Client: The target is a HicB family protein from Halomonas: MDIDFGGTVEGSDKVLTRFQMNEDTEEGLFQCIEIDVWVPDIDSLSERQRHTKQEALEMLRRAVTTLEQDLGE

My starting binder is an antibody Fv: VH: QVQLQQSGTELVMPGASVKMSCKASGYTFTKYDMHWVKQRPGQGLEWIGSIYPRYGKTSHNEKFKGKATLTVDESSSTAYMQLSSLTSEDSAVYFCSRNYGISRAMEYWGQGTSVTVSS VL: DIVLTQSPAILSVSPGERVSFSCRASQNIILFIHWYQQRTNESPRLIIKYSNSLESGIPSRFSGSGSGTDFTLSINSVESEDIADYYCQQEFTRSLTFGGGTKLELK

Computed backbone of the complex, before any changes:
């Protein structure tokens, strides 16, 4: 699980961040999730990481709901 | 300290193939994509493709599908690019580069391999 | 593919002047653009990520701005060591592309 920080948009108090999770299947095939989210532009690295995890989690929850509805689950 | 050491200058005939290498050190080779970039004399940079060493997963600029073949040898931490059916348009310097963390910004670059295709 | 158009092709300036490099994307790429410097006979060097994040070790006279489709690299007081070609590159898609480059030269 990795997090990286990107740039900002003029007039915004947000910074673009990336959450990534990579995994292998049992057969050694690569799979990944990449999520780009906006978090508060604050100086604390630990707070940026915490916000990134929170925003990624909320986006994943919306994705789960969407997929379950689409698959009739 | 991350280093990318590329193989030496190639002088080749039209229609032949060439295989060049990029030996990586100073980082976990299987954790980062390796990119290949073309630069013709006096011209700009052109992305050829990338390979994720752990799985050999490749992405290519459509222009270079069938032209460039990307492979790796994990045991030697070396990436390879083979160019086939060479023409004068393939005469260029070819760079390998490694991405920055999980982004696709190219933080580390090899010194380049010069390929000259002559008749 | 996303086309990046850099302009002008050549910038001629005197030492100490402010200079700006333009990169325009054929579609909205948000902030997914990076800038590189390449001096004669050298490999490219990453200087800015994500439009405006300055890389470690790069002089503070370099800055980047823009979002969406229009991006700018600026040097607020050009020094002779800044003479190089400058390229933008996008990662909005996995099919990466570079701009055509802008050559910075001294008058």
């Amino acid at each position: 699980m990795d997090i990286d920080f990107g740039g900002t948009v003029e007039g915004s108090d947000k910074v673009l961040t990336r959450f990534q999770m990579n995994e292998d299947t049992e057969e050694g095939l690569f799979q990944c999730i990449e999520i780009d989210v906006w978090v508060p532009d604050i100086d604390s690295l630990s707070e940026r990481q915490r916000h990134t995890k929170q925003e990624a989690l909320e986006m994943l929850r919306r994705a789960v709901t969407t997929l379950e509805q689409d698959l009739g689950e | 300290q991350v280093q990318l050491q590329q193989s030496g200058t190639e002088l080749v005939m039209p229609g032949a193939s060439v295989k060049m290498s990029c030996k990586a050190s100073g980082y976990t080779f299987t954790k980062y994509d390796m990119h290949w970039v073309k630069q013709r004399p006096g011209q700009g940079l052109e992305w050829i493709g990338s390979i994720y060493p752990r799985y050999g997963k490749t992405s290519h600029n459509e222009k270079f599908k069938g032209k460039a073949t990307l492979t790796v040898d994990e045991s030697s931490s070396t990436a390879y690019m083979q160019l086939s059916s060479l023409t004068s348009e393939d005469s260029a310097v070819y760079f390998c580069s490694r991405n920055y963390g999980i982004s696709r910004a190219m933080e580390y670059w090899g010194q380049g391999t010069s390929v000259t295709v002559s008749s | 593919d996303i086309v990046l158009t850099q302009s002008p092709a050549i910038l001629s300036v005197s030492p100490g002047e402010r200079v700006s490099f333009s990169c325009r994307a054929s579609q909205n790429i948000i902030l997914f653009i990076h800038w590189y410097q390449q001096r004669t006979n050298e490999s490219p060097r990453l200087i800015i990520k994500y439009s405006n994040s300055l890389e470690s070790g790069i002089p503070s006279r370099f800055s980047g701005s823009g979002s969406g489709t229009d991006f700018t690299l600026s040097i607020n007081s050009v020094e002779s060591e800044d003479i190089a070609d400058y390229y933008c590159q996008q990662e909005f898609t996995r099919s990466l592309t570079f701009g055509g480059g802008t050559k910075l030269e001294l008058k």

Which site are we considering?

Consultant: A surface made mostly of strands. It includes the target's acidic D2, D4, D24, E34 and D36, basic R18, hydrophobic L16, F30 and W38, and small G6 and G7. Binder residues carry HC or LC for heavy or light chain, numbered sequentially along each. Every structure and binding outcome here is a computational prediction, with no assay behind it.

Client: Does LC S53→Q increase binding, decrease it or leave it unchanged?

Consultant: Predicted binding is essentially unchanged. This puts a longer polar side chain in CDR-L2, but neither the start nor the variant has a reliable placement on the target, so I can't assign contacts. The mutation is not kept.

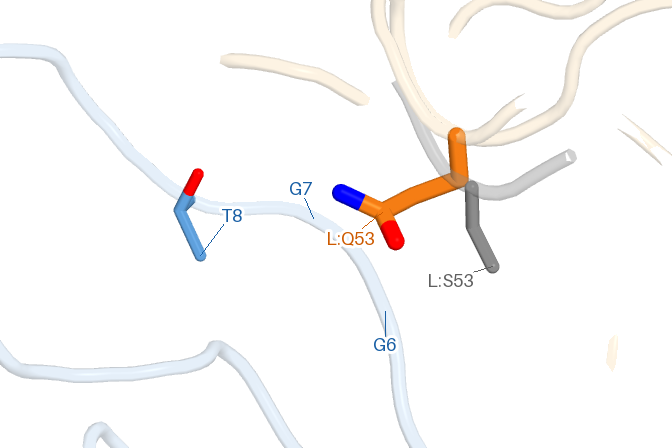
LC S53→Q near target G6, G7 and T8, with the old side chain gray, the new one orange and target residues blue. Throughout, dashed lines are the polar contacts of just the one model drawn; the text counts only contacts that most of the models share.

Client: What outcome is expected from HC I102→S + LC N52→L?

Consultant: Probably diminished binding. CDR-H3 loses a hydrophobic side chain and CDR-L2 loses an amide that can hydrogen bond. Without a trustworthy pose, I can't say which matters.

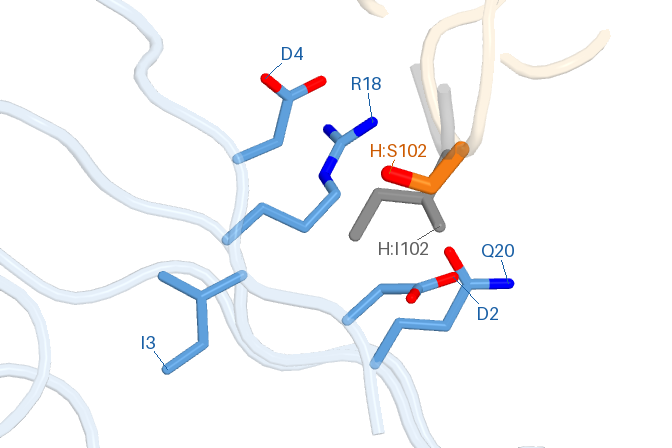
HC I102→S with target D2, D4, R18 and Q20.

Client: Is HC R54→F + LC E91→L an improvement or a regression?

Consultant: A predicted regression. Both mutations replace a charge with a hydrophobic group, in CDR-H2 and CDR-L3 respectively. That might suit a charged surface poorly, but the placement is too uncertain to show it.

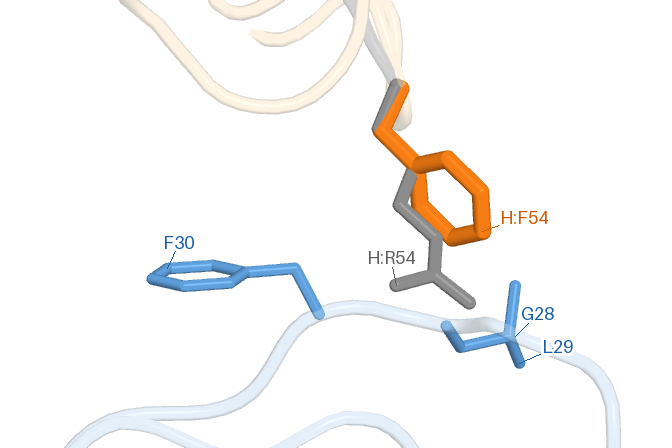
HC R54→F with target G28, L29 and F30, the old binder overlaid on the new pose.

Client: If we introduce HC I102→M + HC R104→I + LC Y50→S, should the binder improve?

Consultant: No, expect a decline. CDR-H3 trades a branched side chain for a flexible one and loses a positive charge, while CDR-L2 loses an aromatic ring. There are no dependable contacts to separate those effects.

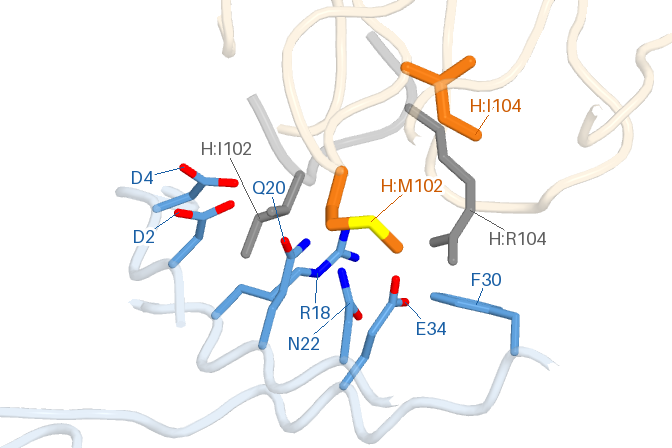
HC I102→M + HC R104→I with target D2, D4, R18, Q20 and E34.

Client: True or false: with HC G101→K, the binder binds less well than the best design so far.

Consultant: False; it is predicted to bind about as well. Lysine adds reach and positive charge where CDR-H3 had no side chain, yet the pose remains unresolved. We stay with the start.

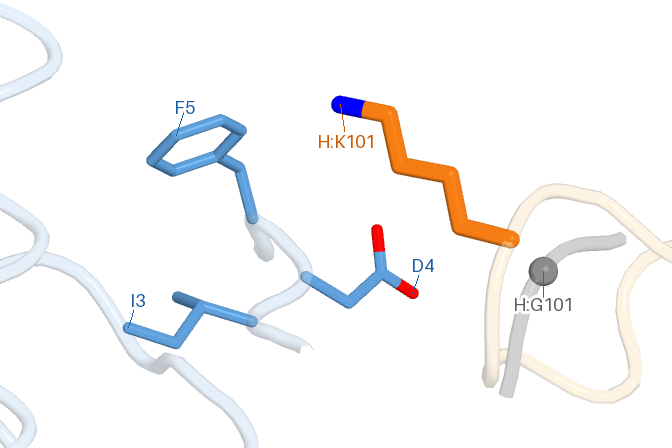
HC G101→K beside target I3, D4 and F5.

Client: How would you classify the effect of HC I102→N?

Consultant: Computed binding is roughly unchanged. A polar amide replaces a hydrocarbon of similar size, again with no settled pose. Isoleucine seems dispensable in this background, but the swap offers no gain and is not kept.

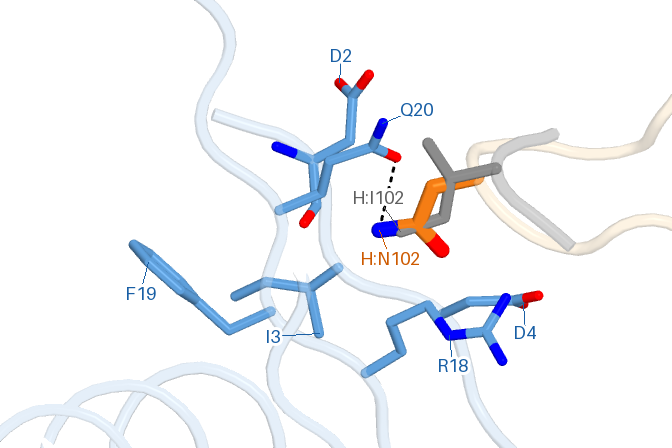
HC I102→N among target D2, D4, R18 and Q20.

Client: What should we expect from HC Y52→K + HC Y55→S + LC Y50→L?

Consultant: Probably weaker binding, by the prediction. Each mutation removes a tyrosine, which offers both a broad ring and a hydroxyl. Losing them together may be costly, though no credible pose supports that explanation.

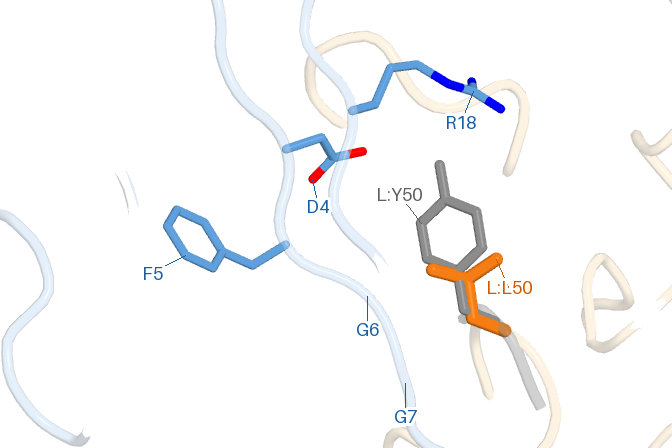
LC Y50→L with target D4, F5, G6, G7 and R18.

Client: Is HC R104→N + LC F32→E a step forward or back?

Consultant: A step back in predicted binding. Removing arginine and adding glutamate makes the binder more negative, perhaps unhelpful against an acidic target, and CDR-L1 also loses a ring. The placement is still doubtful, and the start remains the best design so far.

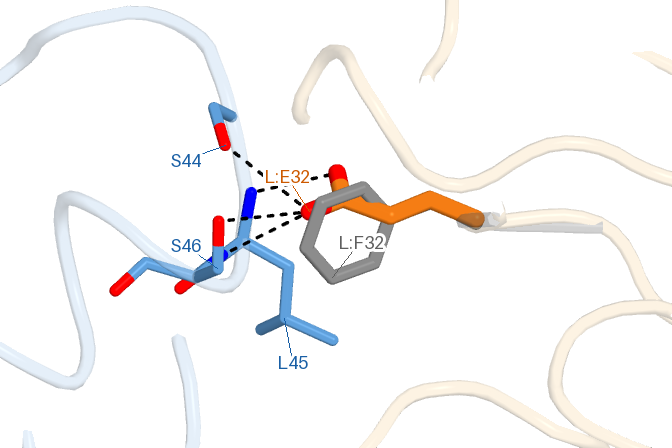
LC F32→E with target S44, L45 and S46, the old binder overlaid on the new pose.

Client: Should HC Y52→K + LC L31→I make the binder better?

Consultant: Yes, improvement is expected, and both mutations carry forward. A credible pose now emerges. In CDR-H2, HC K52 rests against target F30; in CDR-L1, LC I31 meets target G7, T8, L16 and W38. Isoleucine branches closer to the backbone than leucine and may fit that largely nonpolar patch better. HC Y52→K also appears in an earlier losing combination, and neither mutation is tested alone, so the credit stays with the pair.

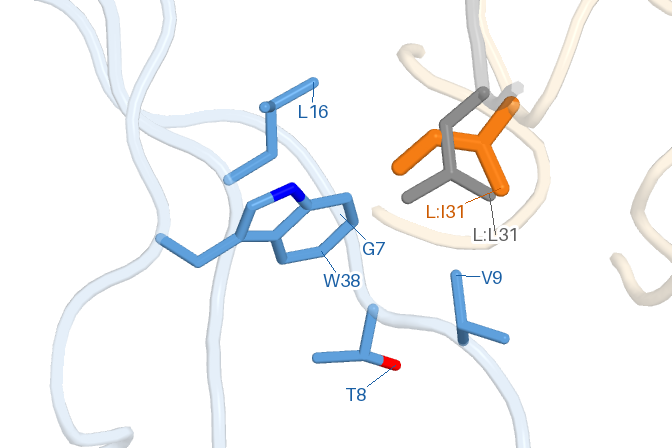
LC L31→I with target G7, T8, V9, L16 and W38.

Client: True or false: HC K52→H + HC R104→N weakens binding relative to the best design so far.

Consultant: True, it is predicted to bind less well, and the pose becomes uncertain again. Beforehand, HC K52 touches target F30, and HC R104 forms a salt bridge with target E34 despite lying near the like-charged target R18. Asparagine cannot keep that bridge, a plausible cost, although the histidine may contribute too.

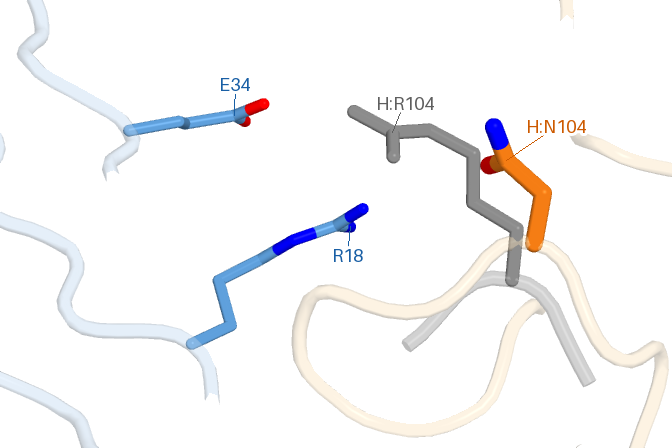
HC R104→N with target R18 and E34.

Client: Is binding increased, decreased or unchanged by LC F32→Y?

Consultant: Increased in the prediction, so we keep it. Phenylalanine in CDR-L1 already lies against target L16 and D36. Tyrosine preserves that packing and adds a hydrogen bond to D36. Since the hydroxyl is the only chemical difference, that bond is the likely reason: the ring still suits the leucine, while the carboxylate gains a partner.

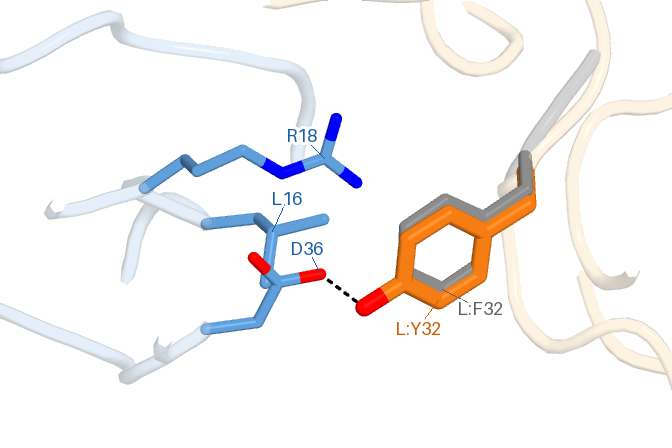
LC F32→Y with target L16, R18 and D36.

Client: What is the expected outcome of HC G101→K + HC S103→H + LC S53→Q?

Consultant: Probably improved binding, and all three carry forward. HC G101 has no consistent contact, whereas the modelled lysine forms a salt bridge with target D4. HC S103 only grazes target D4 and R18; histidine presses against both and hydrogen bonds to D4 and the backbone of target F5. LC S53 brushes target G6, while the longer glutamine reaches F5 and G7.

Elsewhere, HC K57 gains contact with target F30, LC I30 meets target W38, and LC Y50 hydrogen bonds to target R18. Larger side chains appear to close gaps. The lysine and glutamine make little difference individually in the starting design, but that background lacks a defined pose, so we can't credit histidine alone.

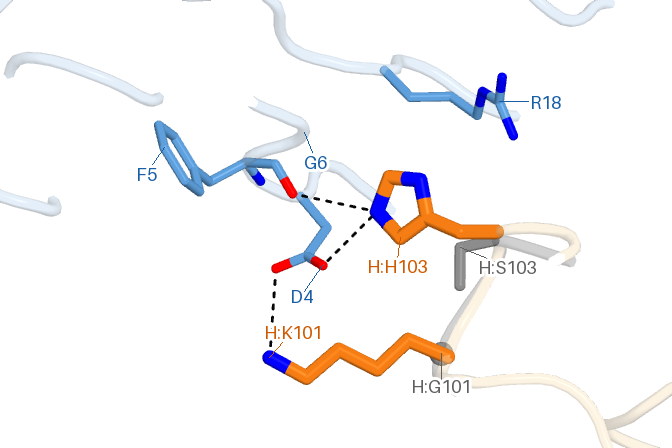
HC S103→H + HC G101→K with target D4, F5, G6 and R18.

Client: Is HC I102→K an improvement or a regression over the best design so far?

Consultant: A large predicted regression. Isoleucine nestles among target D2, D4, R18 and Q20, with a backbone hydrogen bond to R18. Lysine keeps that bond and adds a salt bridge to D2 and a backbone hydrogen bond to D4, but stops packing against D4 and R18. HC H103 also loses its hydrogen bonds to target D4 and F5, and LC I30 leaves target W38. The new charge pair apparently cannot repay the disruption around it.

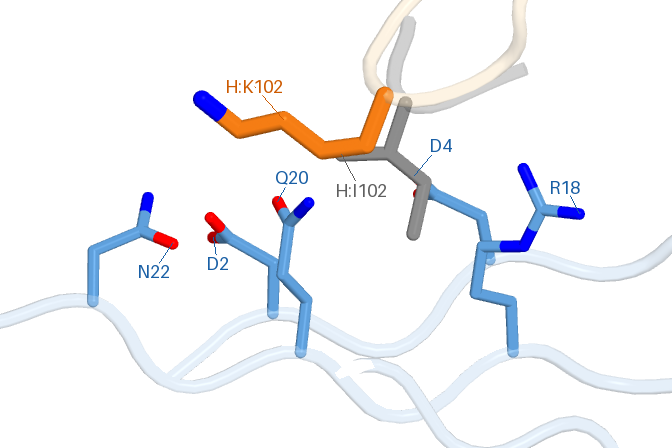
HC I102→K with target D2, D4, R18, Q20 and N22.

Client: With HC Y55→D + HC K101→R + LC Y50→F, should we expect improvement?

Consultant: No, expect a steep decline, with no reliable pose left. HC Y55 lies against target D24 and F30 and hydrogen bonds to D24; aspartate would remove the ring and bring like charges together. LC Y50 covers target G6, G7 and L16 and hydrogen bonds to R18, but phenylalanine lacks its hydroxyl. Arginine retains the charge that HC K101 offers target D4, in a different shape. Any of these could contribute.

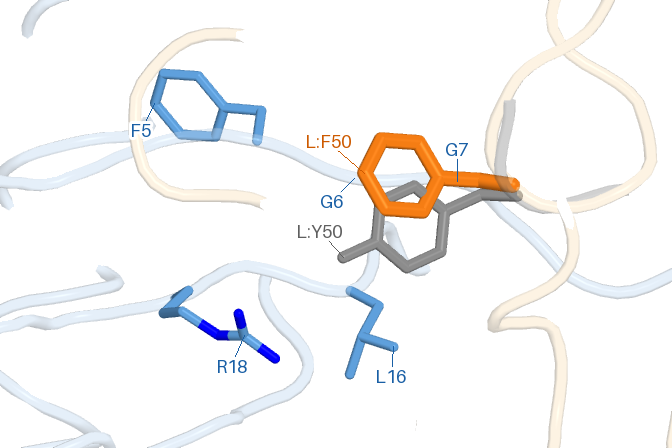
LC Y50→F with target F5, G6, G7, L16 and R18.

Client: True or false: with HC K57→H, the binder no longer binds as well as the best design so far.

Consultant: False; it is predicted to bind better, and the mutation stays. Both residues contact target F30 from CDR-H2, though a flat ring may suit that phenylalanine better. HC Y55 gains contact with target N22 and E23, and HC I102 with target I3. Meanwhile, target D24 loses its salt bridge to HC R54 and its hydrogen bond to HC Y55. With such mixed changes, the contacts don't fully explain the gain.

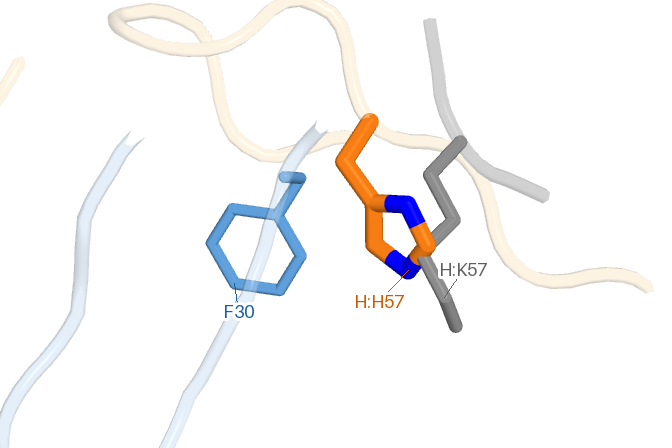
HC K57→H beside target F30.

Client: Which design is best overall?

Consultant: The one that this variant produces: VH: QVQLQQSGTELVMPGASVKMSCKASGYTFTKYDMHWVKQRPGQGLEWIGSIKPRYGHTSHNEKFKGKATLTVDESSSTAYMQLSSLTSEDSAVYFCSRNYKIHRAMEYWGQGTSVTVSS VL: DIVLTQSPAILSVSPGERVSFSCRASQNIIIYIHWYQQRTNESPRLIIKYSNQLESGIPSRFSGSGSGTDFTLSINSVESEDIADYYCQQEFTRSLTFGGGTKLELK

It carries HC Y52→K + HC K57→H + HC G101→K + HC S103→H + LC L31→I + LC F32→Y + LC S53→Q. Its predicted binding is far better than the start's, with moderate confidence in the interface.

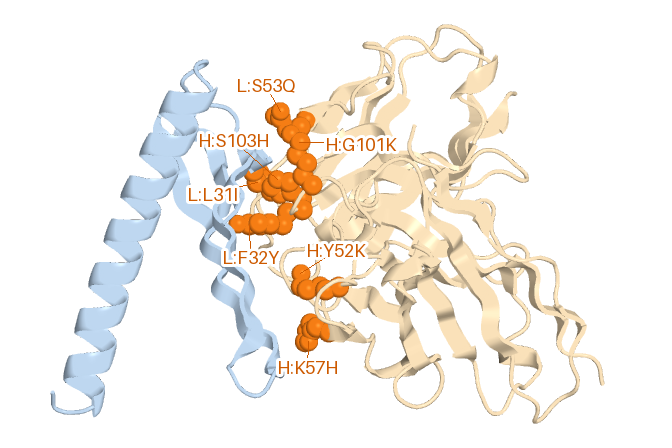
The whole final complex, with the target pale blue, the binder pale orange and side chains that differ from the start as orange spheres.

Client: So what does this target want from a binder?

Consultant: The predictions favor close packing combined with well-placed polar partners. In CDR-H3, that means positive HC K101 and hydrogen-bonding HC H103 at target D4, hydrophobic HC I102 between them, and positive HC R104 at target E34. Around target F30, they favor the long side chain of HC K52 and the rings of HC Y55 and HC H57.

On the light chain, they favor branched hydrophobic LC I30 and LC I31 at target W38, and tyrosines that both pack and hydrogen bond: LC Y32 at target D36 and LC Y50 at target R18. Acidic LC E91 also pairs with R18, while the amides LC N52 and LC Q53 meet the target stretch from F5 to T8.

They argue against lysine at HC position 102, despite its added salt bridge. Less certainly, since the evidence comes from combined mutations, they discourage neutralizing HC R104 or LC E91 and replacing HC Y55 or LC Y50.